# Study Questions: A Nanobody Against UPF0102 Protein H7X92_10455

Target, UPF0102 protein H7X92_10455 from Hyphomicrobiales: MKAERRKNYKSGVDAEAHAAQTLACNGYTILNRRYKTPAGEIDLVVSRGDELGFVEVKKRRSLEEAAWSITERQQRRIIDAASYWMQNFPDQGAQSITFDAVFVCPGQPPEHVVDAFRLF
Starting nanobody, numbered sequentially along the chain: QVQLQESGGGLVQAGGSLRLSCAASGSISSIFSRGWYRQAPGKEREFVATIIYGVLPQYADSVKGRFTISRDNAKNTVYLQMNSLKPEDTAVYYCAVTLRGGLPRIANIKYWGQGTQVTVSS

Predicted starting complex, target first:
Amino acid sequence: MKAERRKNYKSGVDAEAHAAQTLACNGYTILNRRYKTPAGEIDLVVSRGDELGFVEVKKRRSLEEAAWSITERQQRRIIDAASYWMQNFPDQGAQSITFDAVFVCPGQPPEHVVDAFRLF
Amino acid sequence: QVQLQESGGGLVQAGGSLRLSCAASGSISSIFSRGWYRQAPGKEREFVATIIYGVLPQYADSVKGRFTISRDNAKNTVYLQMNSLKPEDTAVYYCAVTLRGGLPRIANIKYWGQGTQVTVSS
């Protein structure tokens, strides 16, 4: 048990890589990883067709860990960071812009939640 | 203070198009988002579309792909291009703004326009 848990938990640095790989396998293009802005870092920026997603990667210890909640302050920081990205990449005109989460839990496939929060 | 003036409403047949305009004046440097909300008779006012920081558009699911929000900063005006209109789009459309710190939810709207009627006949 401890050896298996160590192997499963050693991928802490790999959580973003697992999220990116899962998104790529589902047809997303990874535009950026760990994109730095004055408002903070965006874990992943992804696109698929006319979709543009700003993705936060969340690690969970188990499926029963509390559902993701995000404060208005954190939402505002994510929006500000996304706005900096949009200003730097104005040619990425998208019809659907979403704020997503990818949950990474040991022993489970990553779970991509589109529109993990809405601005409206 | 911010003043908002809508225009471009009217009567159109289903499948048709309209373009709404919202000109803003006054203390406009503090605006965080500019957007559109609508209210059908007997229903609650609902979100349609907004643009945040002038660069980040957001749309209600019911209008994605049919409506496009855009802006002209020189005229301090936002536009809502409404294509493929349906009778269900019939409503009074309100321009609305939030100021710095306010997400574009109805509870956070600081200033509303007077509204412009859009009627889509079948």

The structures and binding effects described here are computed; however plausible, they are predictions and not measurements.

1. The first candidate alters the starting design, which serves as the reference. Binder Gly102, in CDR3, only grazes the target's Arg76. Describe the change in predicted affinity resulting from G102Y.
Result: Predicted affinity falls sharply, and the reference stays as it was. Tyr102 has no confidently modelled position, so there are no new contacts to read. A likely reason is size: a bulky ring replaces a residue with no side chain.

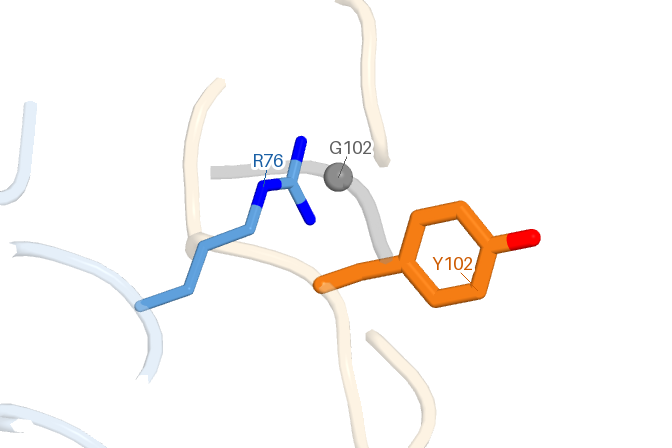
Close-up of G102Y near target Arg76, with the old side chain in gray, the new one in orange and the target in blue. Dashes in these pictures mark polar contacts in a single prediction; the description keeps to bonds found in a majority of the models.

2. Two CDR3 residues change together. Binder Gly101 lightly touches target Arg76, while binder Leu103 has slight contact with Gln75, Ile79 and Leu119. True or false: G101W plus L103V strengthens predicted binding to the target.
Result: False; predicted binding gets far weaker, and the reference is kept. Neither new residue is placed with confidence. Tryptophan's bulk may be hard to fit at position 101, but the pair does not show which change does the harm.

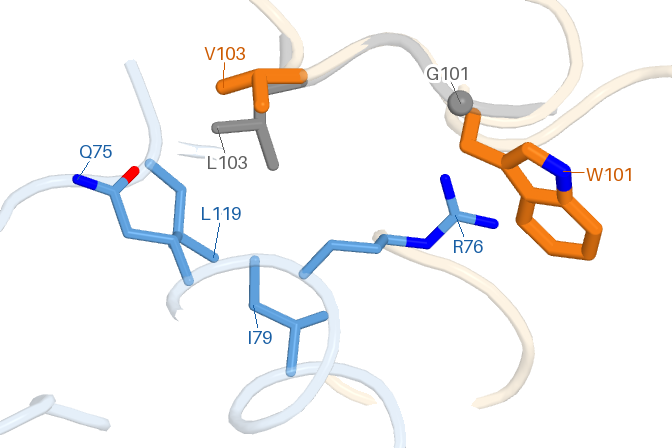
G101W and L103V, laid onto the earlier design's pose, near target Gln75, Arg76, Ile79 and Leu119.

3. Binder Phe32, in CDR1, packs against target Arg76. Is predicted binding preserved, improved or reduced following F32Y?
Result: Improved, so F32Y is carried into the reference. Tyr32 now hydrogen-bonds to target Asp80. Elsewhere, binder Leu56 gives up its packing on Ile97 and gains Ala82. Since the change adds only a hydroxyl to the ring, the new polar contact with a charged residue probably accounts for the gain.

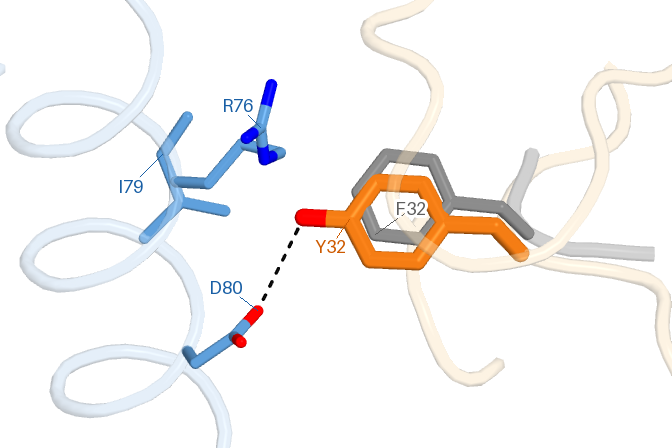
Close-up of F32Y with target Arg76, Ile79 and Asp80.

4. With Tyr32 in place, binder Gly101 in CDR3 still makes only slight contact with target Arg76. Can you tell how predicted binding shifts, if at all, with G101Y?
Result: It shifts strongly downward, and the reference does not change. Tyr101 touches Arg76 no more firmly than glycine did, and Tyr32 loses its hydrogen bond to Asp80. The large side chain seems to bring no contact of its own while disturbing a useful one nearby.

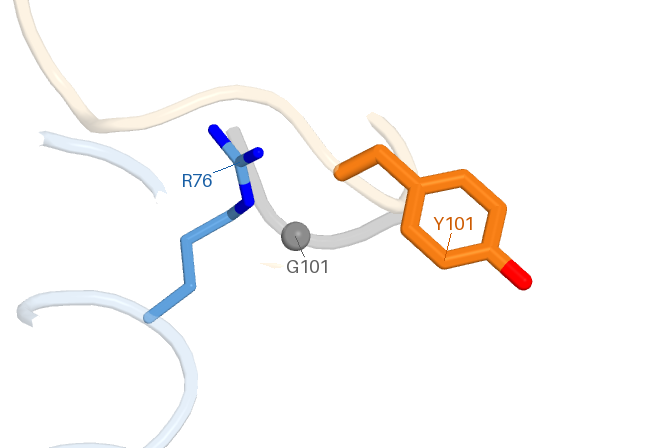
Close-up of G101Y beside target Arg76.

5. Binder Gln58, in CDR2, hydrogen-bonds through its side chain to the backbone of target Ile97 and packs on Leu119 and Phe120. Binder Gly102, in CDR3, has no steady contact. Describe the change in predicted affinity resulting from Q58M together with G102Y.
Result: Predicted affinity drops a long way, and the reference stands. Met58 gives up the hydrogen bond but adds packing on Phe99; Tyr102 gains nothing steady. Binder Tyr53 loses its hydrogen bond to Asp80, and Ile52 its packing on Leu119. Bulk at position 102 is a plausible cause, as G102Y also fared badly alone, but Met58 is not tested separately.

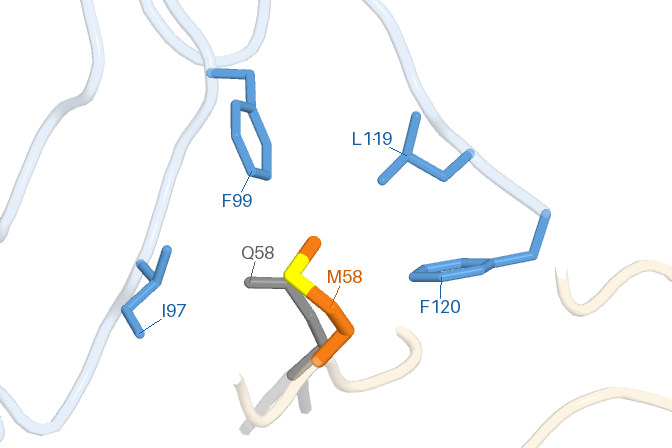
Close-up of Q58M with target Ile97, Phe99, Leu119 and Phe120.

6. Two greasy CDR2 residues are changed. Binder Ile52 packs on target Ile79 and Leu119, and binder Leu56 on Ala82 and Phe99. True or false: I52L plus L56T strengthens predicted binding.
Result: False; it becomes much weaker, and the reference remains. Neither replacement has a confident position. Threonine is smaller and more polar than leucine, which may suit this hydrophobic patch poorly, though the two changes cannot be separated.

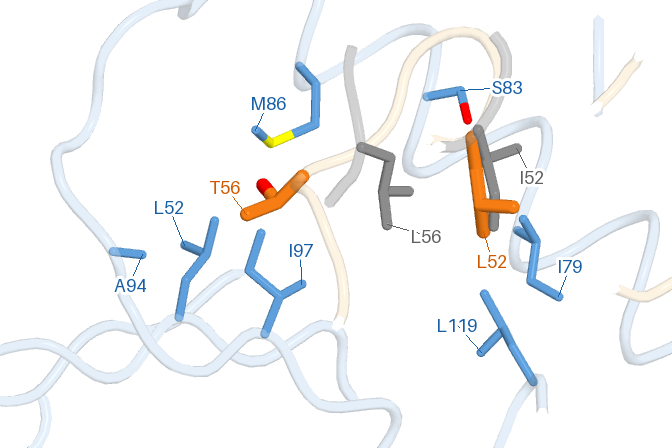
I52L and L56T, laid onto the earlier design's pose, near target Ile79, Ser83, Met86, Ile97 and Leu119.

7. Binder Gln58 again holds the Ile97 backbone and packs on Leu119 and Phe120, while binder Pro104, in CDR3, packs on Leu119. Is predicted binding preserved, improved or reduced following Q58V and P104L?
Result: Reduced, by a large margin, so neither change is kept. Both new residues lack a confident placement. Valine is shorter than glutamine and cannot make its side-chain hydrogen bond, a possible contributor, but the effect of P104L is mixed in.

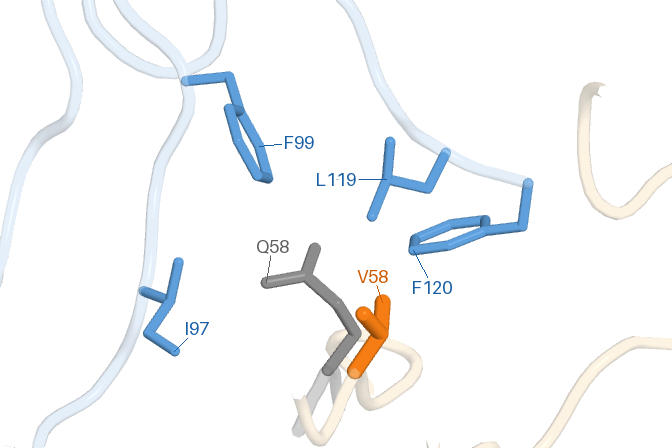
Close-up of Q58V with target Ile97, Phe99, Leu119 and Phe120.

8. Binder Pro57, in CDR2, packs on target Ile97. How does predicted binding shift, if at all, with the P57K candidate?
Result: It doesn't shift appreciably, and the reference keeps Pro57. Lys57 only brushes Ile97 and Leu119. Binder Thr50 and Leu56 gain packing on Leu119, and Leu56 also reaches Ile79, whereas Ile52 loses Ile79 and Arg105 loses Leu119. These gains and losses may roughly cancel.

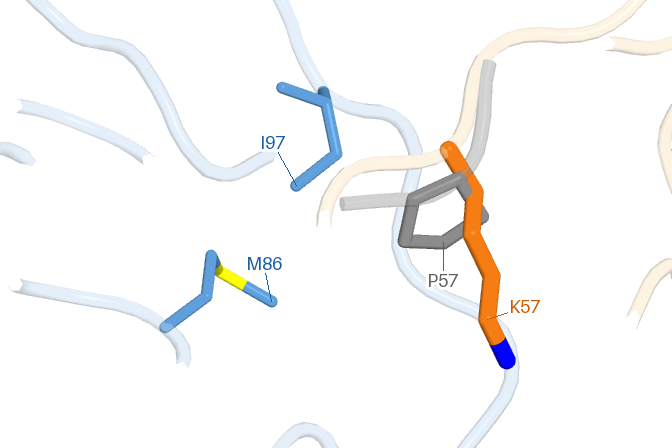
Close-up of P57K near target Met86 and Ile97.

9. Binder Val55, in CDR2, packs on target Ser83, Met86 and Gln87. Binder Arg105, in CDR3, hydrogen-bonds to Gln75 and, through its side chain, to the backbone of Arg118, and packs on Leu119 and Phe120. Describe the change in predicted affinity resulting from V55I with R105Y.
Result: Predicted affinity falls steeply; the reference is unchanged. Neither new side chain is confidently placed. Tyrosine lacks arginine's charge and has fewer hydrogen-bonding groups, which may matter here, although V55I could also contribute.

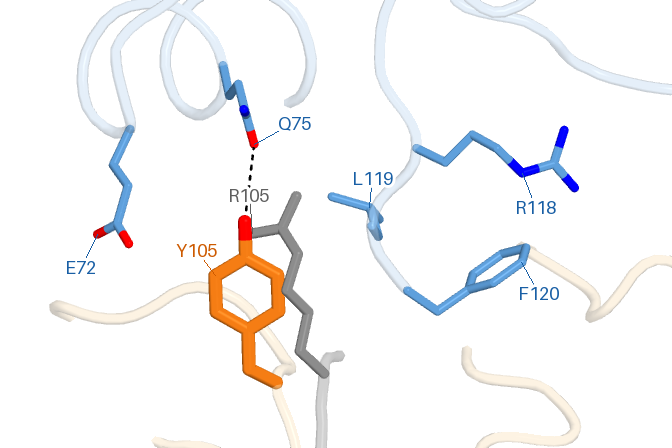
Close-up of R105Y with target Glu72, Gln75, Arg118, Leu119 and Phe120.

10. Arg105, with the same contacts, is changed again, now alongside binder Tyr59 in CDR2, which lightly touches target Gln95 and Phe120. True or false: Y59N plus R105G strengthens predicted binding.
Result: False; it is far weaker, and the reference holds. Again, neither residue has a confident position. Glycine has no side chain with which to replace arginine's hydrogen bonds, a likely part of the loss, but the pair leaves the share of Y59N unknown.

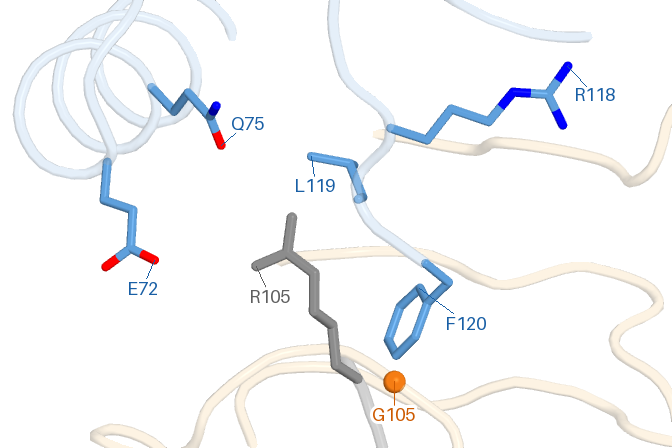
Close-up of R105G with target Glu72, Gln75, Arg118, Leu119 and Phe120.

11. Binder Tyr59 is now changed alone, from the same slight contact with Gln95 and Phe120. Is predicted binding preserved, improved or reduced following Y59E?
Result: Reduced, plainly though not drastically, and Tyr59 stays in the reference. Glu59 keeps only a faint touch on Phe120. Exchanging an aromatic ring for a charged chain beside phenylalanine may cost something, but such slight contacts explain the result only in part.

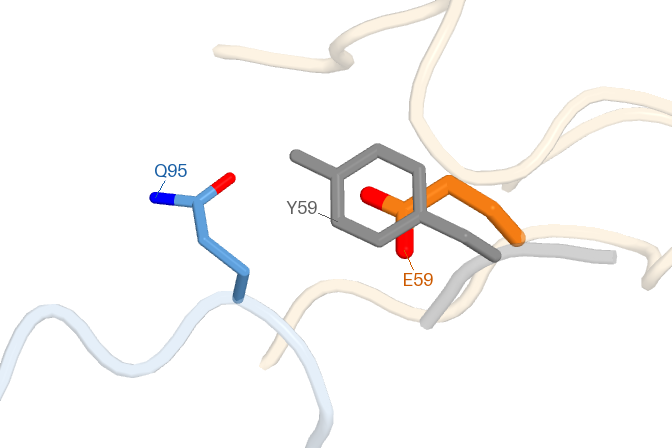
Close-up of Y59E near target Gln95.

12. Two CDR2 residues change. Binder Tyr53 hydrogen-bonds to target Asp80 and packs on Asp80 and Ser83; binder Gln58 hydrogen-bonds to the Ile97 backbone and packs on Leu119 and Phe120. How does predicted binding shift, if at all, with Y53N plus Q58M?
Result: It shifts upward, and both changes join the reference. Asn53 keeps the Asp80 hydrogen bond and adds one to Ser83, while Met58 packs on Ile97, Phe99 and Phe120. Small and polar beside Asp80, greasy beside the hydrophobic residues: both fit chemically, but the pair does not divide the credit.

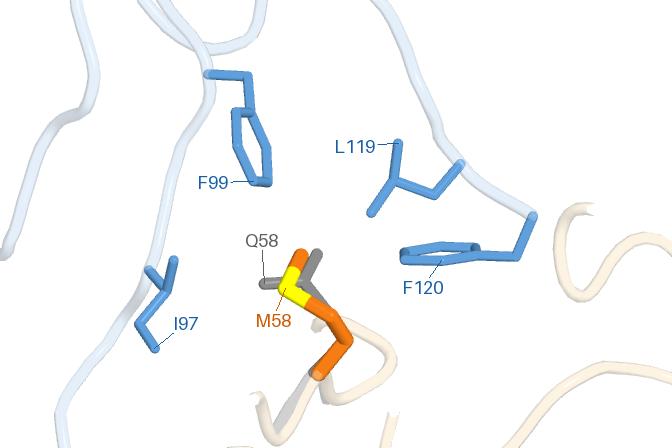
Close-up of Q58M with target Ile97, Phe99, Leu119 and Phe120.

13. In the updated reference, binder Ile52 packs on target Ile79, and its CDR2 neighbor Asn53 hydrogen-bonds to Asp80 and Ser83. Describe the change in predicted affinity resulting from I52P with N53K.
Result: Predicted affinity falls heavily, and the reference is retained. Neither residue is placed confidently. Proline is rigid and smaller than isoleucine, so it may disturb the loop, but the part played by Lys53 is not isolated.

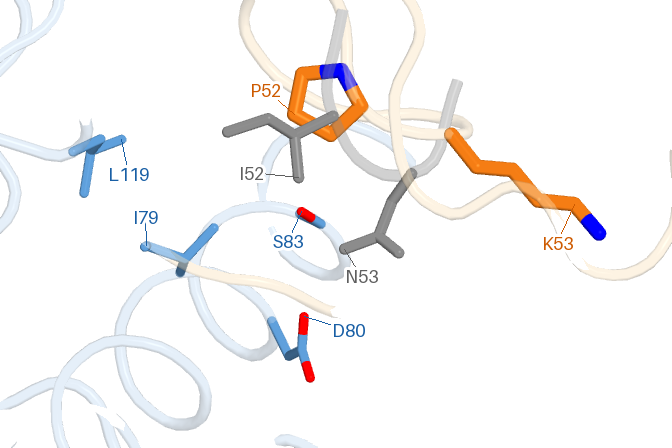
I52P and N53K, laid onto the earlier design's pose, near target Ile79, Asp80, Ser83 and Leu119.

14. Binder Pro104, in CDR3, packs on target Leu119. True or false: P104Y strengthens predicted binding.
Result: False; it gets far weaker, and Pro104 stays. Tyr104 has no steady contact, and the whole modelled pose moves. Binder Leu103 loses its packing on Glu72 and Arg76, and Arg105 its hydrogen bond to Gln75. The larger side chain probably does not fit where compact proline did.

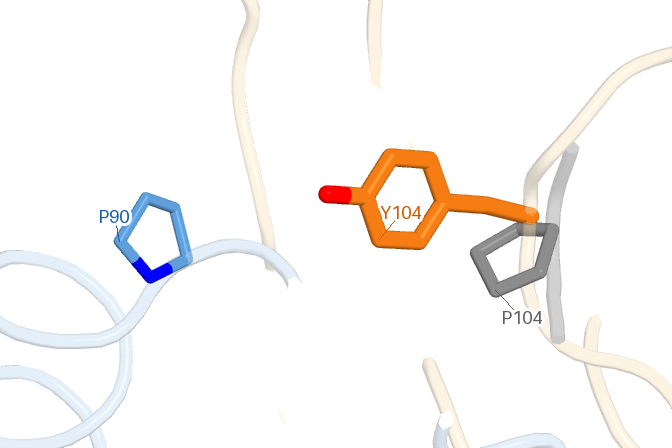
Close-up of P104Y near target Pro90, with the old binder laid onto the new pose.

15. Binder Pro57, in CDR2, packs on target Ile97, while binder Arg100, in CDR3, has no steady contact. Is predicted binding preserved, improved or reduced following P57K and R100K?
Result: Improved, and both lysines enter the reference. Yet Lys57 barely meets Ile97, and Lys100 only skims Arg76, so the contacts do not explain the gain. P57K alone made little difference in an earlier reference; whether R100K or the altered background matters is untested.

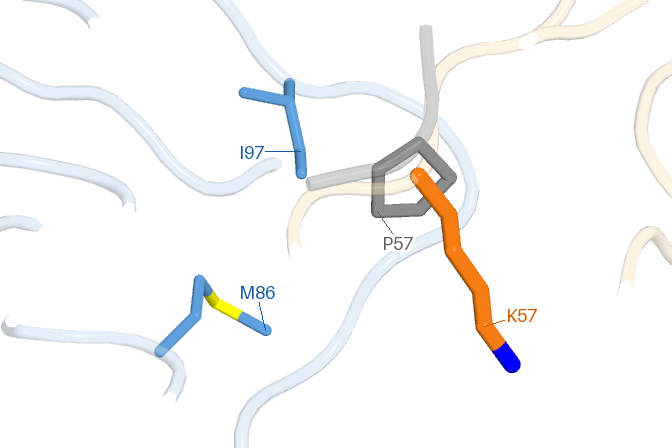
Close-up of P57K near target Met86 and Ile97.

16. Binder Gly102 now makes a hydrogen bond from its backbone to target Arg76, and binder Pro104 packs on Leu119; both are in CDR3. How does predicted binding shift, if at all, with G102D plus P104G?
Result: It shifts downward, and the reference is left alone. Asp102 has no steady contact, and Gly104 just touches Leu119 and Phe120. Binder Asp61 gains a salt bridge with Arg118, but Met58 loses Phe120 and Arg105 loses Leu119. Lost packing is a reasonable explanation, with the two changes unseparated.

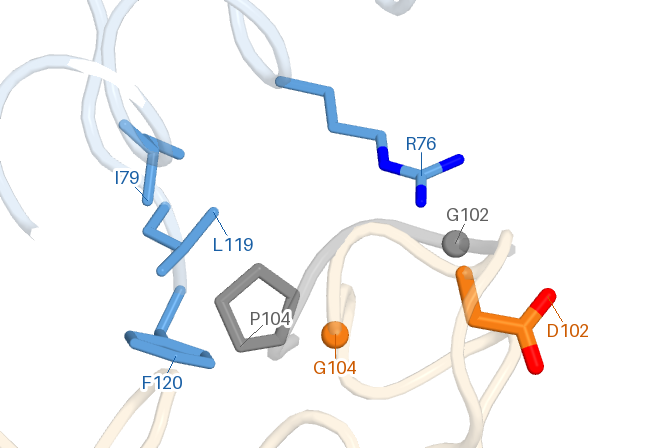
Close-up of G102D and P104G with target Arg76, Ile79, Leu119 and Phe120.

The best design overall carries F32Y, Y53N, P57K, Q58M and R100K, and is predicted to bind far better than the start.
Final nanobody: QVQLQESGGGLVQAGGSLRLSCAASGSISSIYSRGWYRQAPGKEREFVATIINGVLKMYADSVKGRFTISRDNAKNTVYLQMNSLKPEDTAVYYCAVTLKGGLPRIANIKYWGQGTQVTVSS

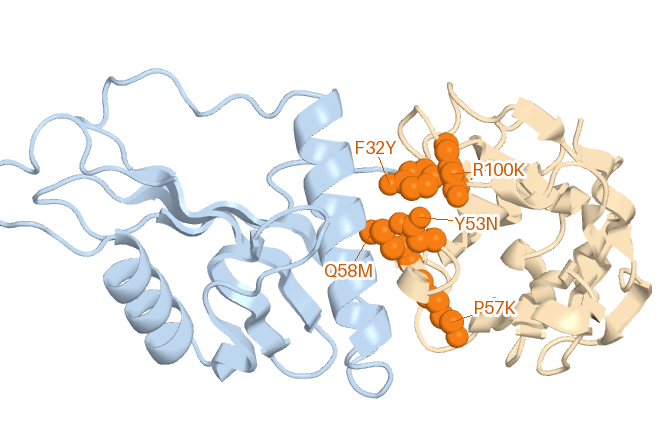
The whole final complex, with the target in pale blue, the binder in pale orange and the changed side chains as orange spheres.

What this target wants from a binder, as far as the predictions favor anything, is a polar patch beside a greasy one. Around target Arg76 and Asp80, they favor tyrosine at position 32, the one gain isolated to a single change. Asparagine at 53 also suits Asp80 and Ser83, though it was tested only in pairs. Across Ile97, Phe99 and Phe120, hydrophobic side chains at 56 and 58 fit well; Met58 succeeded beside Asn53 but not beside Tyr102. Ile52 and Val55 supply further packing on the helix, and every pair that altered them did worse.

In CDR3, the predictions favor keeping Gly101 and Gly102 small, Pro104 compact, and Arg105 long and able to hydrogen-bond. Tyrosine did badly on its own at 101, 102 and 104; the evidence on Arg105 comes only from pairs. Position 57 tolerates lysine, but the benefit seen with Lys100 remains unexplained. Best avoided are large aromatic residues in this glycine-rich stretch and a negative charge at 59.